Side-chain swaps in a minibinder against phosphoglycerate mutase

The target was a bacterial phosphoglycerate mutase: MTFVVHAATTATATAAFAVDAPLDQRWIAALTDAAPRVPRHDHSRHGPDPASSETHSGLGLSGRSDDDLCPWDPGQWTGRTLDDIAEADPQGLHAWLTDPDSTPHAGESLTALIERVRRVLASMPPGHTIAVAGAAIARAAVVTTMGAPPSAFWRIDAAPLTVTDLRGGTDRWTVRCTGRPLDES

The starting minibinder had this sequence: MRRRRKISEATKAVLIEVFEEDGYSKDDAEDVIRRFLEKYSKNGDNPPAFSTDLFIYLFDELRRRR

Predicted structure:
Amino acid sequence: MTFVVHAATTATATAAFAVDAPLDQRWIAALTDAAPRVPRHDHSRHGPDPASSETHSGLGLSGRSDDDLCPWDPGQWTGRTLDDIAEADPQGLHAWLTDPDSTPHAGESLTALIERVRRVLASMPPGHTIAVAGAAIARAAVVTTMGAPPSAFWRIDAAPLTVTDLRGGTDRWTVRCTGRPLDES
Amino acid sequence: MRRRRKISEATKAVLIEVFEEDGYSKDDAEDVIRRFLEKYSKNGDNPPAFSTDLFIYLFDELRRRR
Repeated sequence: MTFVVHAATTATATAAFAVDAPLDQRWIAALTDAAPRVPRHDHSRHGPDPASSETHSGLGLSGRSDDDLCPWDPGQWTGRTLDDIAEADPQGLHAWLTDPDSTPHAGESLTALIERVRRVLASMPPGHTIAVAGAAIARAAVVTTMGAPPSAFWRIDAAPLTVTDLRGGTDRWTVRCTGRPLDES
Repeated sequence: MRRRRKISEATKAVLIEVFEEDGYSKDDAEDVIRRFLEKYSKNGDNPPAFSTDLFIYLFDELRRRR
């Protein structure tokens, strides 16, 4: 199982909690350069969000969308900036950063995200799957694979076009690497 | 683009409180936030998202100061 973090989106400094922003066009050359480095695989999947879909296609992959790879749901914070939330609900922002069970946005808690990704890993078909998704999915996959506390999520670096490589299957996964640039080997 | 990226004082206050609860000094937290904004301004071609990536970057920089 290999997670590839989608390329960067057009939602740079204007919306901290965007879920439907398209790829930044400056990343097209990076996708072209990375495509030959895509490891051998039996299946490919992508999150339903535009960034995941466009990255998957730009890497020359032809697999299907998987709704269980959707972005971490920011609920009522969707389309808002970090500054908007900090001014309107500073205690909610604090809870989001420090309490993994909190839902100050009425969206998906960190604990719920980690459990969703655990179910994704438990449901993978035989063979090697490449999944293109957001950084939060890759981070949650490491946390659940290691049996780490949810706070470890915030200590995992998952930059655009980096890979998180898990080895094993259904009931037992091992983290082989995380955060490795796809264009390096 | 020369436009400096900023975060509000309200955002800074929340982040500093979170980092202080985790044992970092206010001065270190403020310095790491300032350096992130400078880096983001310079590397505008590949900025991290201001949600989870901001927090992860700031924790990584703070950890390196221990």

All structures and binding outcomes described here were predicted by computation, not measured.

The first candidate carried I56V/F59L in the binder's third helix, and the modelled interface improved. Val56 rested against the target's Trp154, as isoleucine had. Phe59 had made no stable contact, whereas leucine grazed the target's Trp154 and Arg155. Smaller hydrophobic groups may fit this surface more comfortably, although neither swap was tested alone. This design became the template, the best so far and the basis for further swaps.

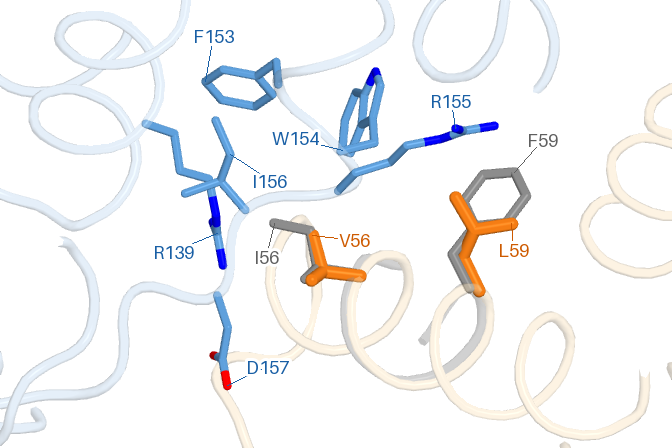
I56V/F59L near the target's Trp154 and Arg155, with old side chains in gray, new ones in orange and target residues in blue. The close-ups each come from a single predicted structure, whose polar contacts are dashed; the text follows the consensus of the predictions, so the two can differ.

V56D/R63E, in the same helix, was predicted to weaken binding. Asp56 formed a salt bridge with the target's Arg139, and Glu63 replaced a like-charge approach to its Arg155 with another. But position 56 stopped packing on Trp154, and the binder's Ser51 and Thr52 lost the target's Phe17 and Trp72. The charge pairs apparently could not repay the lost packing.

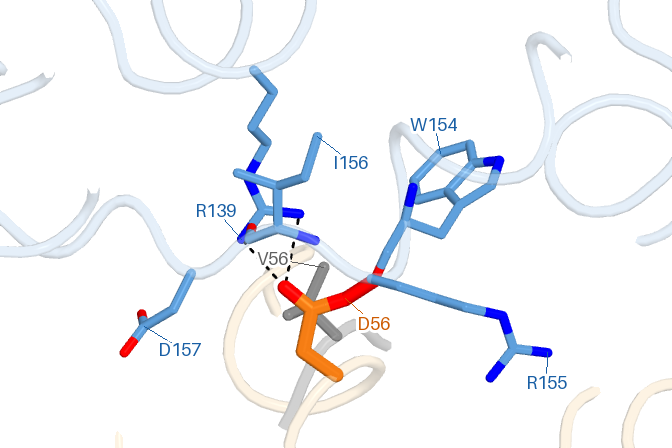
V56D with the target's Arg139, Trp154 and Arg155.

With V56Y alone, the modelled interaction got weaker. Tyrosine kept the target's Trp154 and reached Arg155, yet Ser51 and Thr52 again lost those contacts, and the binder's Arg5 lost a hydrogen bond to the backbone of the target's Ala13. The large ring probably nudged the binder out of position.

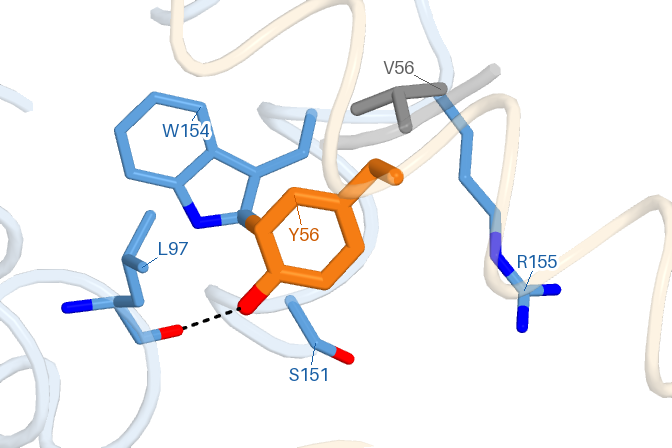
V56Y near the target's Trp154 and Arg155, with the old binder superimposed on the new pose.

E17S, in the first helix, left predicted binding essentially unchanged. Glutamate had lain against the target's His94, which serine only brushed, so that contact seemed to contribute little. The template was retained.

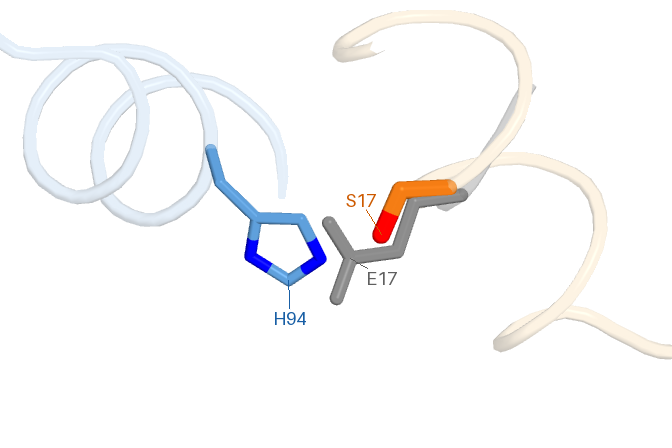
E17S beside the target's His94.

Next came T11K/V18L, and the modelled interface deteriorated sharply. In the template, Thr11 packed against the target's Leu82 and hydrogen-bonded to Asp83, while Val18 nestled against its His94, Leu97 and Thr98. The candidate could not be placed reliably, so its contacts were unknown. Longer side chains may have crowded these close-fitting sites on the first helix.

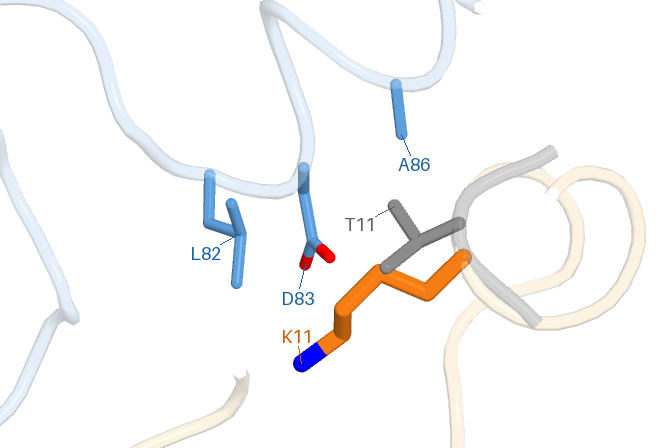
T11K with the target's Leu82, Asp83 and Ala86.

A10E/A49L/V56W was computed to be unfavorable. Each new side chain kept its predecessor's partners on the target: Glu10 met Ala86 and Glu87, Leu49 skimmed Thr12, and Trp56 lay on Trp154. However, the binder's Arg5 lost its hydrogen bond and Thr11 slipped off the target's Leu82. Bulk at 56 was a plausible cause, as with tyrosine, but so was placing an acid beside Glu87.

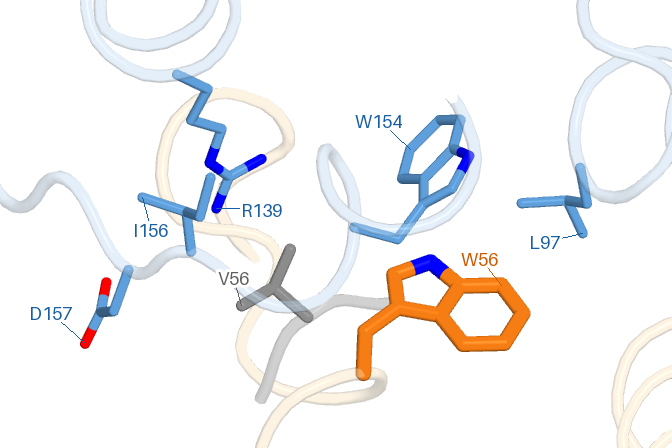
V56W among the target's Leu97, Arg139 and Trp154.

T11V/D45Q was expected to reduce affinity. Val11 packed against the target's Leu82, Asp83 and Ala86, but had no hydroxyl to bond with Asp83. In a binder loop, Gln45 gave up the salt bridge that aspartate had made with the target's Arg26. Arg5 and Ser51 of the binder also lost contacts. Either missing polar interaction could have mattered.

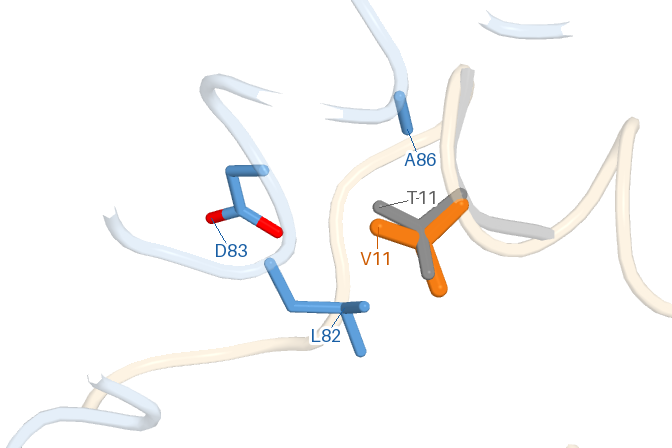
T11V against the target's Leu82, Asp83 and Ala86.

The single swap S51P was predicted to strengthen binding. Serine had packed only on the target's Phe17, while proline settled against Ala15, Phe17, Leu82 and Trp96. Its nonpolar ring likely suited this hydrophobic patch, and proline is well tolerated at the start of a helix, where this one sat. The gain came even though the binder's Thr52 lost its hydrogen bond to the target's Arg139. Pro51 joined the template.

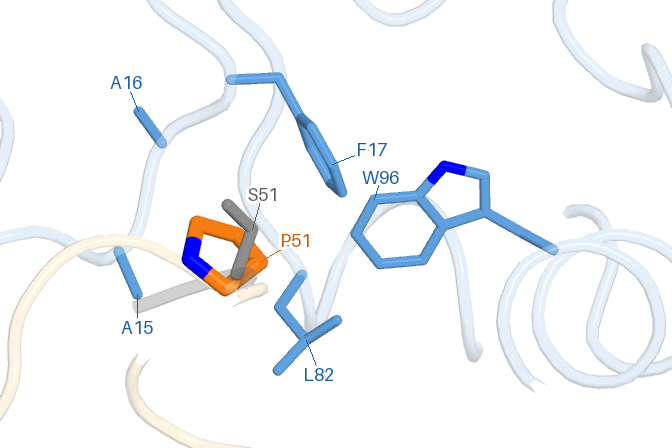
S51P among the target's Ala15, Phe17, Leu82 and Trp96.

With V18N/F50L, the modelled interaction got much weaker. Asn18 held on to the target's Leu97 but lost His94 and Thr98. The loop residue Phe50 had only glanced off the target's Thr12, Ala16 and Ala18, and leucine just reached Ala16. The polar amide at 18 looked the likelier culprit, since it replaced a well-packed hydrophobic group, though the swaps were not separated.

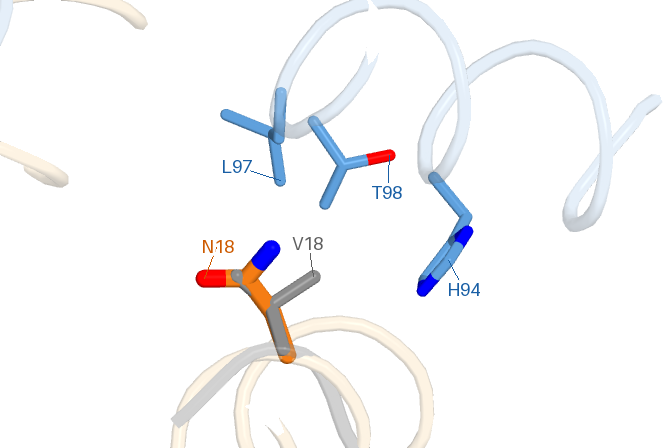
V18N with the target's His94, Leu97 and Thr98.

The modelled interface deteriorated with R5G/F50V/P51K. Gly5 and Val50 shed the faint loop contacts of their predecessors. Lys51 still lay against the target's Leu82 and Trp96, but left Ala15 and Phe17. The binder's Thr52 regained its bond to Arg139, and Val56 reached the target's Asp157, evidently without making up the difference. A flexible, charged side chain may be a poor substitute for proline's ring.

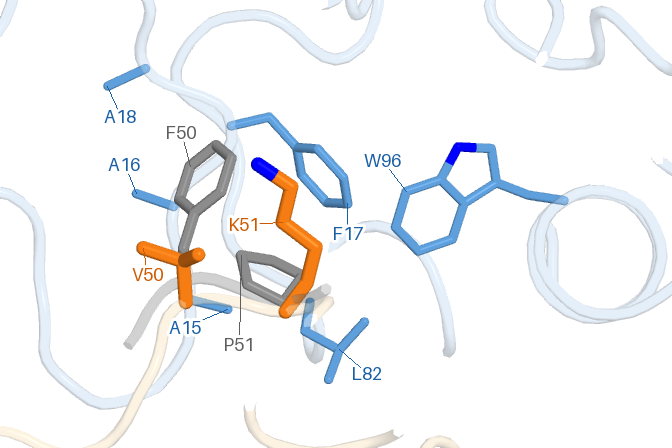
P51K/F50V near the target's Ala15, Ala16, Phe17, Leu82 and Trp96.

T11S was computed to be about neutral. Like threonine, serine packed on the target's Leu82 and hydrogen-bonded to Asp83. Together with the valine and lysine candidates, this suggested that a small hydroxyl-bearing residue suited the site and that the methyl group was dispensable. The template kept Thr11.

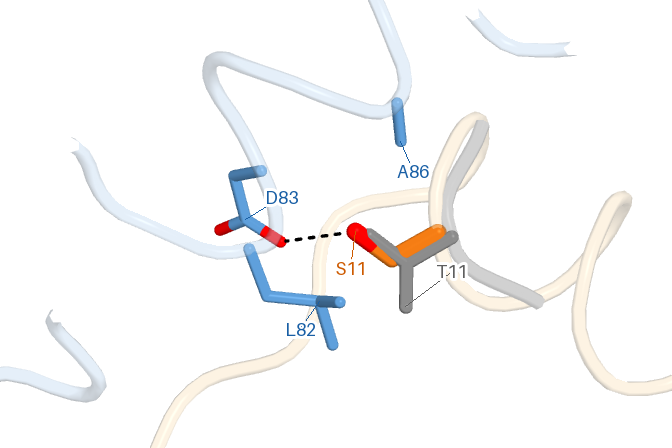
T11S beside the target's Leu82, Asp83 and Ala86.

R5S/L54Q/L59V was predicted to weaken binding. Ser5 lost arginine's light contact with the target loop and neighboring residues from Thr12 to Ala15, and Val59 fell short of Trp154 and Arg155. Gln54 grazed the target's Leu82, just as leucine had. Such marginal contacts did not clearly explain the result.

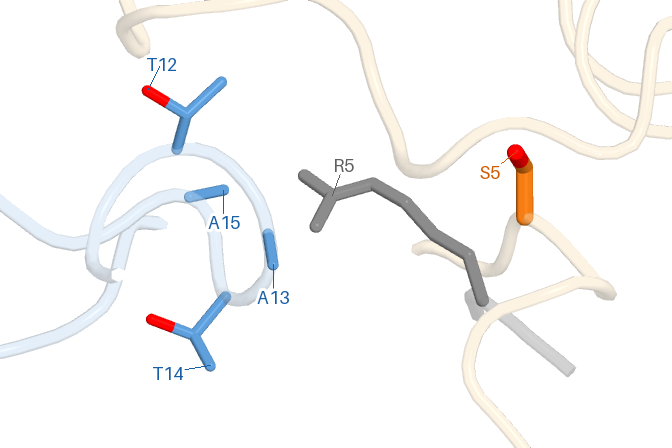
R5S near the target's Thr12, Ala13, Thr14 and Ala15.

E17S/P47A/F50G was expected to enhance affinity. Ser17 again only brushed the target's His94, Ala47 lost proline's slight touch on Thr12, and Gly50 just reached Ala15. Meanwhile, the binder's Asp45 recovered its salt bridge with the target's Arg26. Because E17S alone had been neutral on an earlier template, the loop swaps were the likelier source, perhaps by freeing the loop to position Asp45. All three swaps entered the template.

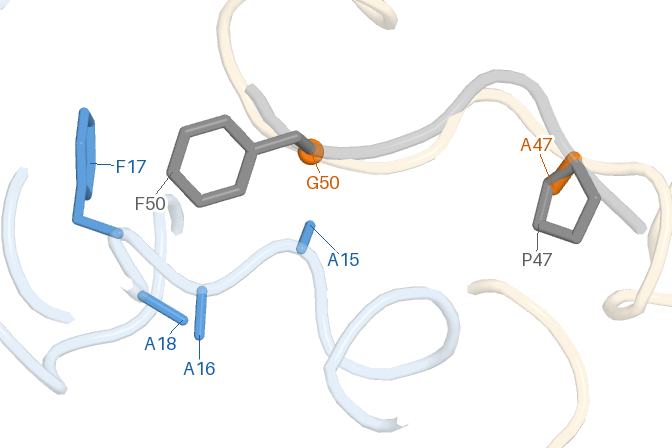
F50G/P47A near the target's Ala15, Ala16, Phe17 and Ala18.

For D45E/P51A/D53Y, the modelled interaction got weaker. Glu45 kept its charge but made only slight contact with the target's Arg26. Ala51 retained the target's Phe17, Leu82 and Trp96 while losing Ala15 and Ala16. Tyr53 exchanged a salt bridge with the target's Arg139 for glancing contacts with Arg139 and Asp157. Any of these losses could have contributed.

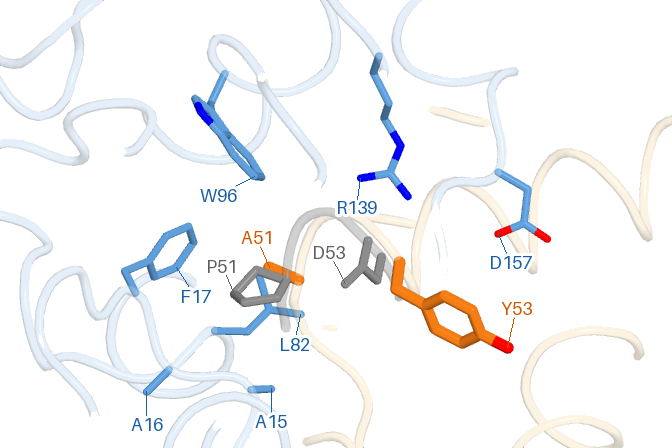
P51A/D53Y with the target's Phe17, Leu82, Trp96 and Arg139.

R2M/A10M/V56L was computed to be strongly unfavorable. Position 2 stayed clear of the target with either residue. Met10 added the target's Pro90 to its contacts with Ala86 and Glu87, and Leu56 added Arg139 to Trp154. The contacts alone did not account for so large a drop, although bigger side chains may have held both helices away from their best fit.

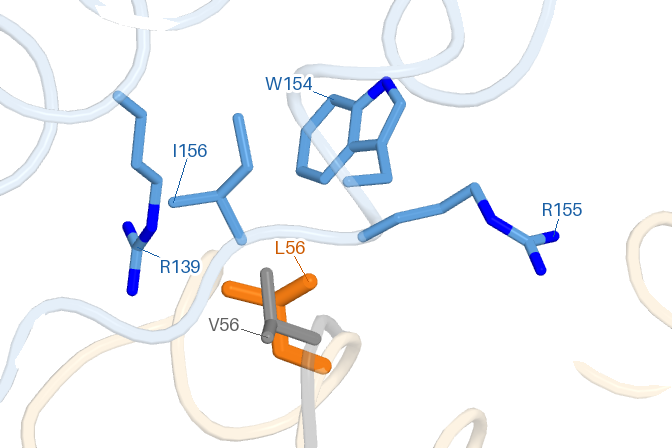
V56L near the target's Arg139, Trp154 and Arg155.

The best design overall therefore carried E17S/P47A/F50G/S51P/I56V/F59L. It had a confidently modelled interface and was predicted to bind far more strongly than the starting minibinder.

Its sequence was: MRRRRKISEATKAVLISVFEEDGYSKDDAEDVIRRFLEKYSKNGDNAPAGPTDLFVYLLDELRRRR

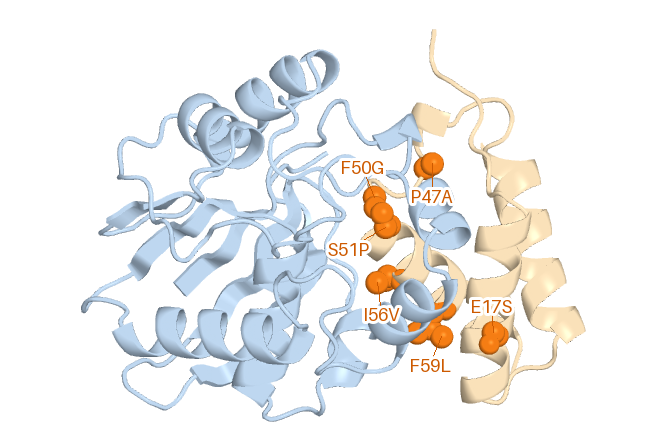
The whole final complex, with the target in pale blue, the binder in pale orange and side chains that differ from the start as orange spheres.

For this target, the predictions favored compact side chains on two binder helices. On the first, they favored Ala10 against the target's Ala86 and Glu87, threonine or serine at 11 for its Asp83, and Val18 against its His94, Leu97 and Thr98. On the third, they favored Pro51 in the patch formed by the target's Phe17, Leu82 and Trp96, with Val56 and Leu59 on its Trp154. The binder's Ser8, Val14, Glu21, Thr52 and Phe55 also carried the interface, but were never varied.

The predictions also favored aspartates at binder positions 45 and 53, paired with the target's Arg26 and Arg139, and small loop residues at 47 and 50. They argued against bulk at 10, 11 and 56, against replacing Val18 or Pro51, and against trading hydrophobic packing for salt bridges, though most of that evidence came from combined swaps.